The target is a flagellar protein from Jeotgalibacillus: MEHIRFNPIHTPPAAPVKKQPKQSGFADKLQQVLGEELKFSRHANERLASRNINITPDQWQRVSAKVSEADQKGVKDSLVLLDQAALIVSIQNRTVVTAIEKKDFNDQIFTGIDGTIILE

The starting antibody Fv, numbered sequentially along each chain, is: VH: QVQLQQPGAELVKPGASVKLSCKASGYSHIFYVMHWVKQRPGHGLEWIGEIFPLLGPVNYNEKIQKKATLTADKSSSTAFMQLSSLTSEDSAVYYCAREDMVNEGMVWGAGTTVTVSS VL: DILLTQSPAILSVSPGERVSFSCRASQSIGSDLHWYQQRTNGSPRLLIKYAYTLASGIPSRFSGSGSGTDFTLSINSVESEDIANYYCQQVKTAQLTFGSGTKLEIK

In silico complex, binder last:
Amino acid sequence: MEHIRFNPIHTPPAAPVKKQPKQSGFADKLQQVLGEELKFSRHANERLASRNINITPDQWQRVSAKVSEADQKGVKDSLVLLDQAALIVSIQNRTVVTAIEKKDFNDQIFTGIDGTIILE
Amino acid sequence: QVQLQQPGAELVKPGASVKLSCKASGYSHIFYVMHWVKQRPGHGLEWIGEIFPLLGPVNYNEKIQKKATLTADKSSSTAFMQLSSLTSEDSAVYYCAREDMVNEGMVWGAGTTVTVSS
Amino acid sequence: DILLTQSPAILSVSPGERVSFSCRASQSIGSDLHWYQQRTNGSPRLLIKYAYTLASGIPSRFSGSGSGTDFTLSINSVESEDIANYYCQQVKTAQLTFGSGTKLEIK
Repeated sequence: MEHIRFNPIHTPPAAPVKKQPKQSGFADKLQQVLGEELKFSRHANERLASRNINITPDQWQRVSAKVSEADQKGVKDSLVLLDQAALIVSIQNRTVVTAIEKKDFNDQIFTGIDGTIILE
Repeated sequence: QVQLQQPGAELVKPGASVKLSCKASGYSHIFYVMHWVKQRPGHGLEWIGEIFPLLGPVNYNEKIQKKATLTADKSSSTAFMQLSSLTSEDSAVYYCAREDMVNEGMVWGAGTTVTVSS
Repeated sequence: DILLTQSPAILSVSPGERVSFSCRASQSIGSDLHWYQQRTNGSPRLLIKYAYTLASGIPSRFSGSGSGTDFTLSINSVESEDIANYYCQQVKTAQLTFGSGTKLEIK
């Protein structure tokens, strides 16, 4: 089973993915309800793919929702704690910068972040 | 815009060590990776490794003999590479390159020419 | 490790001609390939990221294509300032690798 990669910072090769200027009104409303999807740095993608960090689709949706909430509160850069991992997220860019396995938590010092998001 | 400053040249004796610096100036962003790349005269580019200064992890090229130790000083915006046990095969230009982890931009230093000579 | 093979080692073309550079990976890397330009006595410069995306400030005469194992950098009308070495780099794995390079010469 391959790891799930959500919205990498870069787009796949066929053509640049551009914001759809017009689709049916349903598609636009669905995107608004779901919010903007998270982007992933190449380092985050590598760590999520090459490590035993199994973040479920439901957890990713909750992370995305909390990133939006944190943005409204003016948080710039956040640590996101999950049971199995920690994420470093650029809130204003909606970008997961890296992921850290739980086993590696005890050797980390986080400076330069201004928020913490805790999810169960 | 970020600029990377590297010393132009270093002359070193065989068997010695040298510590190369790469100082960032201009706009500074905490989500970046500093890469180091070796280029021998008339040769291509060889990736040595990378450091993520915010958290400190280092990733080295496993296919070459380890000569490099990467460190960073966040307070001075300076990345370092120490090269040890130098031989004539280590004579090269050594570049630092800064990768912005969010916008994927790359900025390269001008390189430091290391010459290993008796 | 992923080996990147660039061919030919030297391309020699006339000004205004279209030129293509080949990079082949020893295993599939999806679209996780960058292209760099390095002029004589200069530092490398990112041209194309992720196989297709033009880097900031790069002229539109440069383009990239391919996926999986076969990748192409193209210049649709070569200019004298394009005399340089061109390198591919895979960024699929944590062990980043560069290709051996292709030198572009102008006749």

All structures and binding outcomes described here are computed, not measured.

The first variant combines heavy I30K in CDR-H1 with light D32W in CDR-L1. Heavy Ile30 rests on target Gly112, while light Asp32 grazes target His10. The variant is a keeper, predicted to bind better, and becomes the parent sequence. Heavy Lys30 forms a salt bridge with target Asp77 and a hydrogen bond to the Gly112 backbone, and light Trp32 lies against target Arg42 and Asn45. The pose shifts, giving up packing on target Ile9 and His10. Charge pairing plausibly helps, though this variant cannot separate the swaps.

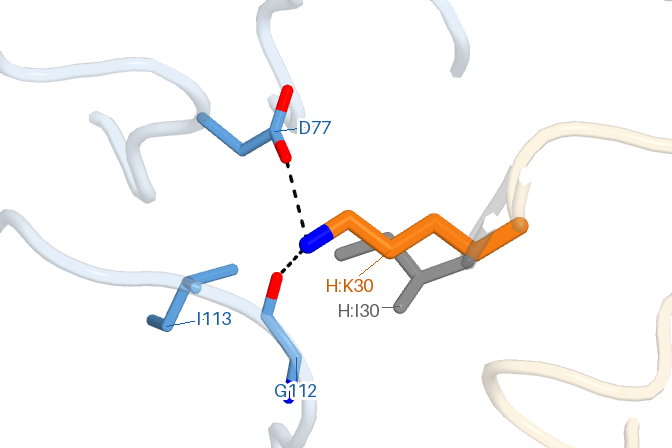
Heavy I30K beside target Asp77, Gly112 and Ile113, with the old side chain gray, the new one orange and target residues blue. These views use one predicted model apiece and draw its polar contacts as dashes; a bond that most other predictions lack is treated as absent in the text.

Heavy K30I replaces the lysine paired with target Asp77, and light K92N replaces one that brushes target Glu46. Due to these swaps, the predicted interaction is undermined. Heavy Ile30 touches only target Gly112, while light Asn92 makes a backbone hydrogen bond with target Arg5 in a shifted pose. Losing the heavy-chain lysine's polar bonds is a likely cost.

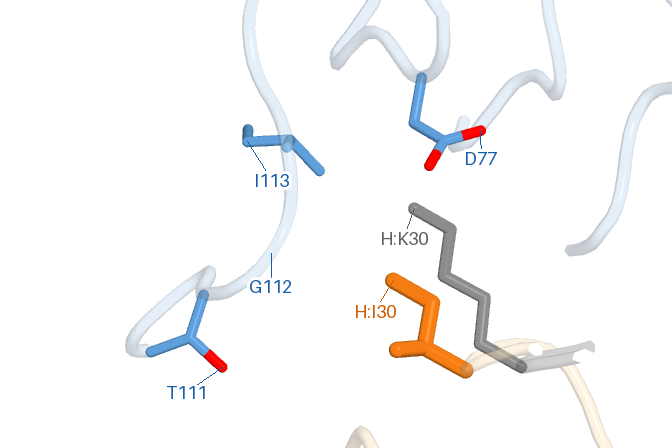
Heavy K30I beside target Asp77 and Gly112.

Heavy K30R changes the same lysine, and heavy E50Q in CDR-H2 neutralizes a salt-bridge partner of target Arg42. Judged against the parent sequence, the modelled hold is looser. Heavy Arg30 meets target Gly112 but misses Asp77, and heavy Gln50 only skims target Arg42 and His43. Either loss could matter, and keeping a positive charge evidently does not guarantee keeping a salt bridge.

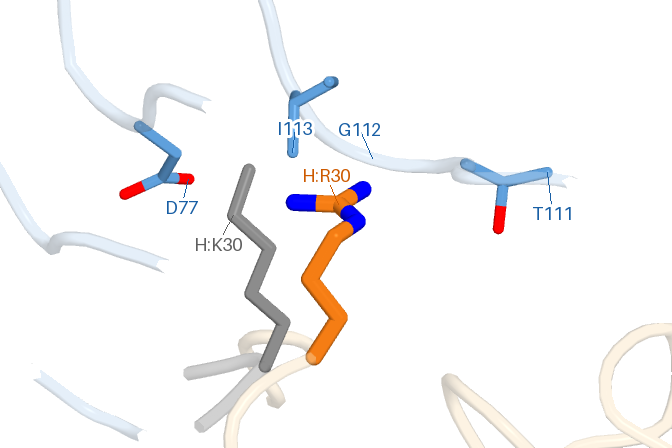
Heavy K30R near target Asp77 and Gly112.

Heavy M101W enlarges a CDR-H3 residue lying on target His43 and Val97, while light A94S alters one resting on target Glu46. For this binder, the pair is predicted to hinder binding greatly. Heavy Trp101 keeps both partners and adds target Ser41, whereas light Ser94 hardly reaches target Glu46. A rigid indole may fit less well than flexible methionine, but the serine could share the blame.

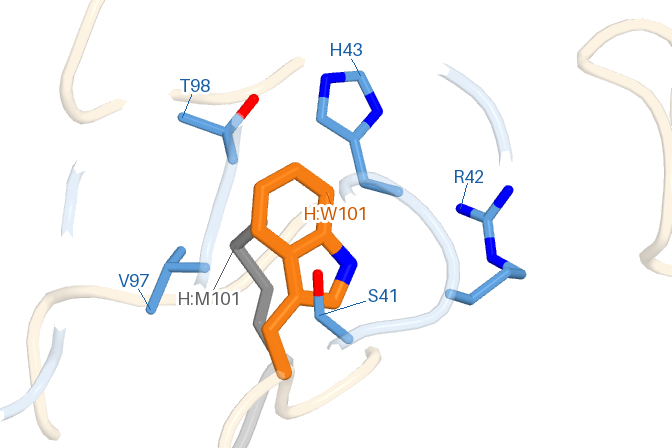
Heavy M101W among target Ser41, His43 and Val97.

Light W32Y changes the ring against target Arg42 and Asn45, and light Y52S removes a CDR-L2 ring that grazes target Lys19. In this variant, the predicted interaction is preserved. The pose shifts, with light Tyr32 touching target Asn7 and hydrogen-bonding to Asn45, while light Ser52 has no lasting partner. Neither original side chain seems essential.

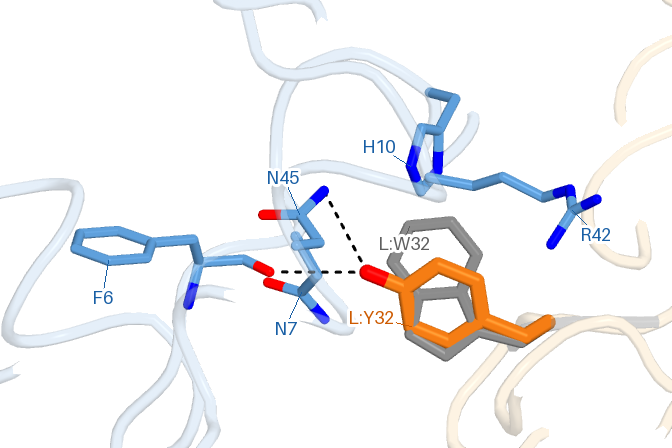
Light W32Y near target Asn7, Arg42 and Asn45, with the old binder overlaid on the new pose.

Light W32S, made alone, removes the ring from target Arg42 and Asn45 altogether. The prediction is no real gain, no real loss. Light Ser32 makes no steady contact, so the tryptophan's packing appears dispensable. This points to heavy Lys30 as the likelier source of the first improvement.

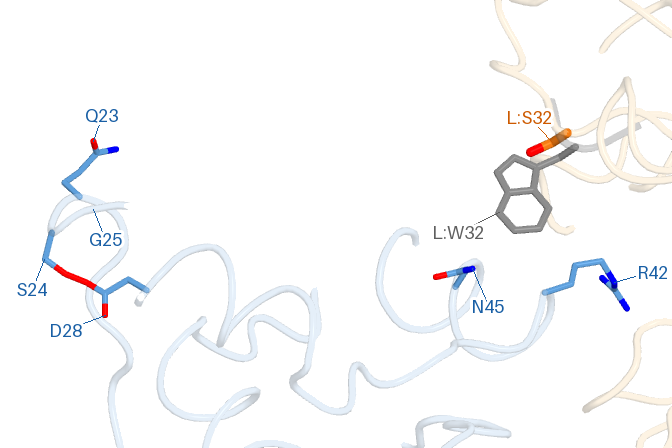
Light W32S near target Arg42 and Asn45.

Heavy V102Y enlarges a CDR-H3 residue touching target Asn93, alongside light I29L at a position without steady target contact. Due to this pair, the computed interaction is undermined. Heavy Tyr102 spreads over target Ser90, Asn93 and Thr95, hydrogen-bonding to Asn93, while light Leu29 stays uninvolved. The pose shifts and heavy Phe31 loses target Ser90, suggesting that the tyrosine gains its contacts at a neighbor's expense.

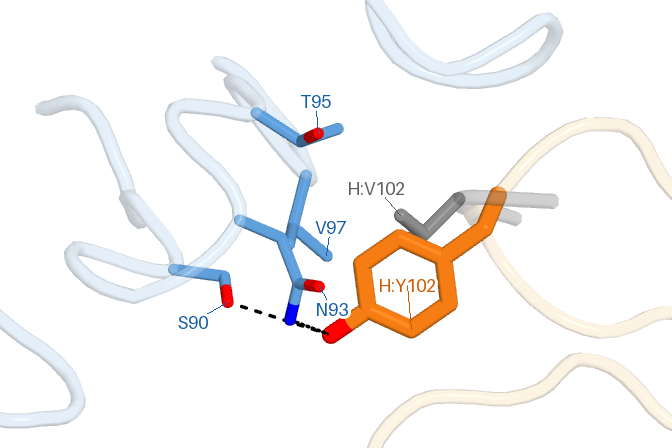
Heavy V102Y beside target Ser90, Asn93 and Thr95.

Heavy H35Y replaces a CDR-H1 histidine in faint contact with target Arg42. Compared with the parent sequence, the predicted hold is far looser. Heavy Tyr35 both presses against target Arg42 and hydrogen-bonds to it, so the contacts do not explain the loss. Crowding around that arginine is one possibility.

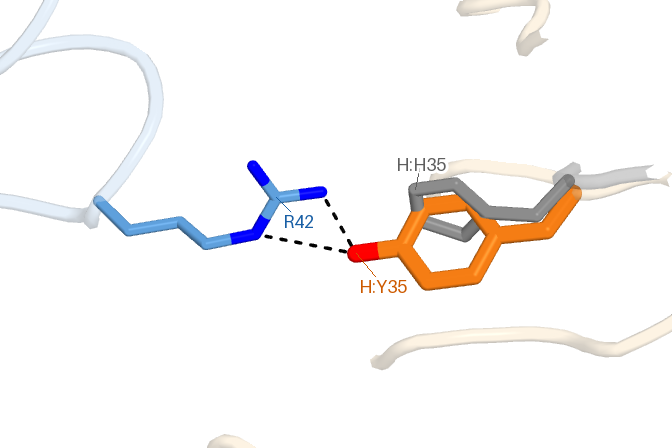
Heavy H35Y beside target Arg42.

Heavy E50K reverses the charge of a glutamate paired with target Arg42, while light S31T changes a residue with no regular partner. For this binder, the swaps are expected to hinder binding severely. In a shifted pose, heavy Lys50 finds a salt bridge with target Glu46 but sits close to the positive Arg42. Light Thr31 remains unengaged. Repulsion probably outweighs the new pairing.

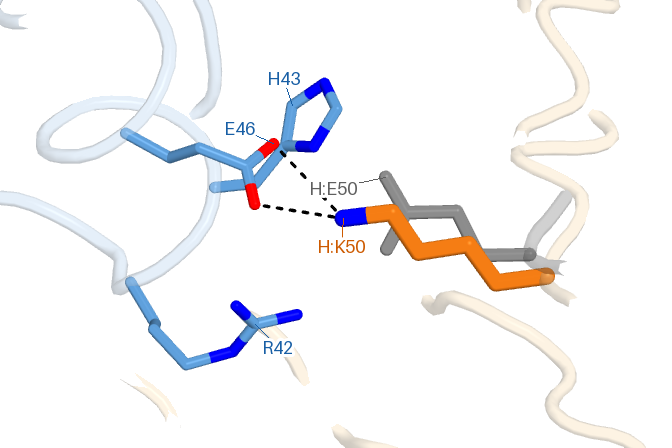
Heavy E50K near target Arg42, His43 and Glu46.

Light W32Y now comes alone, replacing the tryptophan on target Arg42 and Asn45. In this variant, the modelled interaction is preserved. Light Tyr32 merely brushes target Asn45. With tryptophan, tyrosine and serine faring alike, the position appears tolerant of size.

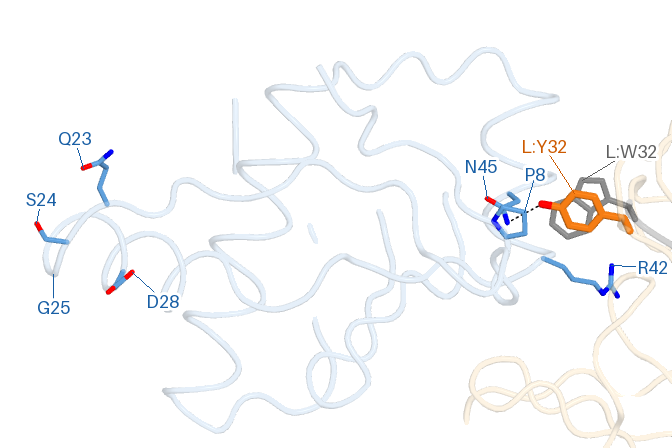
Light W32Y near target Pro8, Arg42 and Asn45.

Heavy V102Y again replaces the valine on target Asn93, this time with light T93D, where the threonine skims target Glu46. The variant is one to drop, predicted to bind worse. Heavy Tyr102 covers the same patch as before, now hydrogen-bonding to target Ser90, and light Asp93 only grazes target Arg42 and Glu46. As the pose moves, heavy Phe31 again loses target Ser90, and heavy Lys30 loses its packing against target Asp77. Two setbacks with different companion swaps implicate the tyrosine's bulk.

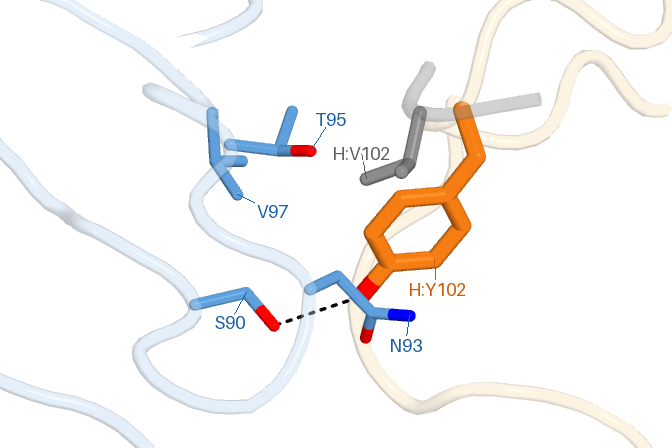
Heavy V102Y among target Ser90, Asn93, Thr95 and Val97.

Heavy F31R replaces the CDR-H1 ring nestled among target Asp77, Ile88, Ser90 and Val97, while light Y52W enlarges the ring grazing target Lys19. Due to these swaps, the predicted interaction is badly undermined. No reliable pose emerges, so new contacts cannot be described. Placing a charge on a partly hydrophobic patch is a plausible cause, though the light-chain swap may contribute.

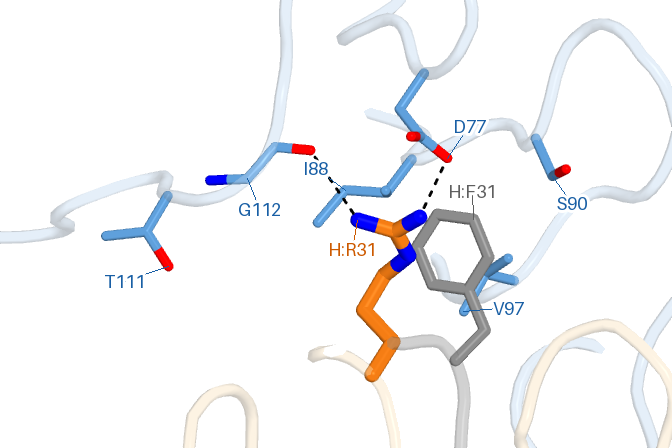
Heavy F31R with target Asp77, Ile88, Ser90 and Val97.

Heavy F31A, on its own, trims the side chain on that patch to a methyl group. Judged against the parent sequence, the computed hold is far looser. Heavy Ala31 retains only target Val97, the pose shifts, and heavy Lys30 loses its salt bridge to target Asp77. The ring apparently both fills the patch and positions the adjacent lysine.

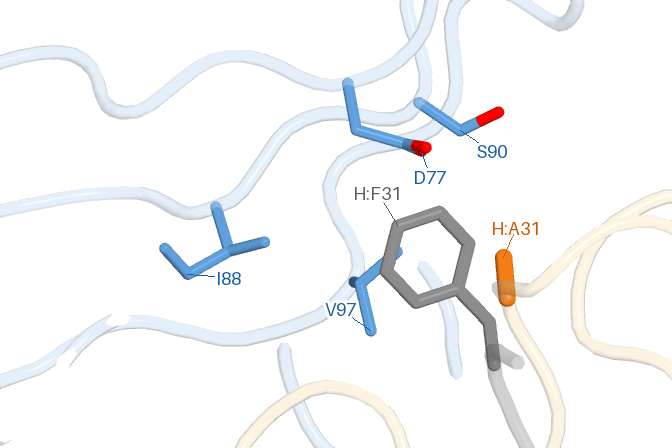
Heavy F31A with target Asp77, Ile88, Ser90 and Val97.

Heavy E50Q, now alone, removes the glutamate's charge opposite target Arg42. For this binder, the swap is predicted to be binding-neutral. Heavy Gln50 scarcely meets target Arg42 and His43, but in the shifted pose heavy Glu99 settles against both and hydrogen-bonds to the histidine, perhaps compensating. The salt bridge from heavy Glu50 thus seems dispensable, making heavy K30R the likelier cause of the earlier paired loss.

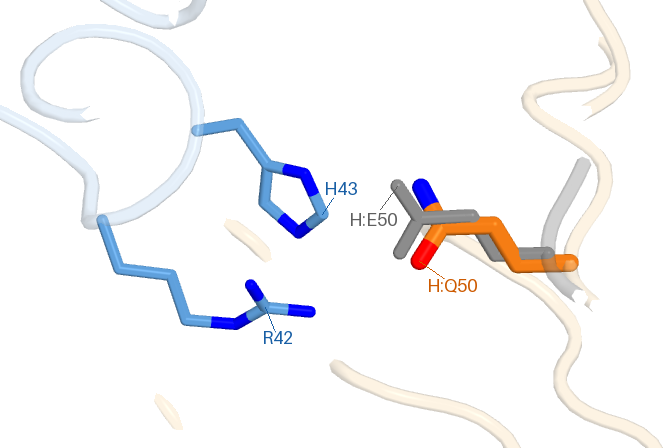
Heavy E50Q beside target Arg42 and His43.

Heavy P57M replaces a CDR-H2 proline that has no lasting target contact. In this variant, the predicted interaction is strengthened, and the swap joins the parent sequence. Heavy Met57 lies against target Arg47 and Ile100. Elsewhere, heavy Glu99 gains packing with target Arg42, and light Tyr52 with target Thr11. The long, flexible side chain probably reaches nonpolar surface that proline cannot, though freeing the backbone may also help.

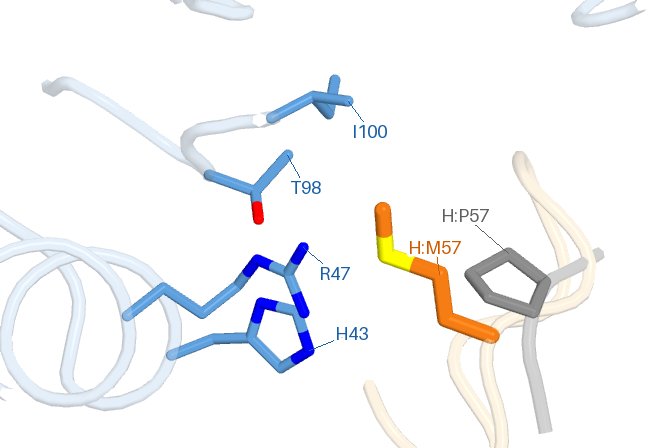
Heavy P57M near target Arg47 and Ile100.

The best design carries heavy I30K, heavy P57M and light D32W, and is predicted to bind far better than the start, with a confidently modelled interface.

Its sequence is: VH: QVQLQQPGAELVKPGASVKLSCKASGYSHKFYVMHWVKQRPGHGLEWIGEIFPLLGMVNYNEKIQKKATLTADKSSSTAFMQLSSLTSEDSAVYYCAREDMVNEGMVWGAGTTVTVSS VL: DILLTQSPAILSVSPGERVSFSCRASQSIGSWLHWYQQRTNGSPRLLIKYAYTLASGIPSRFSGSGSGTDFTLSINSVESEDIANYYCQQVKTAQLTFGSGTKLEIK

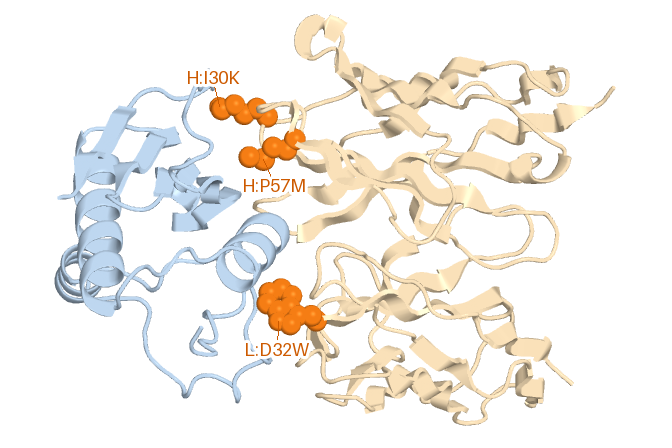
The final complex, with the target pale blue, the binder pale orange and side chains differing from the start as orange spheres.

The predictions favor an interface carried mainly by the heavy chain. Heavy Phe31 supplies a hydrophobic ring for target Ile88 and Val97, heavy Lys30 an amine for target Asp77 and the Gly112 backbone, and heavy Met57 flexible nonpolar reach toward target Arg47 and Ile100. Opposite target Arg42, heavy position 50 accepts glutamate or neutral glutamine, and light positions 32 and 52 tolerate smaller side chains. The predictions disfavor removing the ring at heavy 31 or placing tyrosine at heavy 35. On the less certain evidence of paired swaps, they also disfavor arginine at heavy 30, positive charge at heavy 50, and large aromatics in place of heavy Met101 and Val102, even where these add contacts.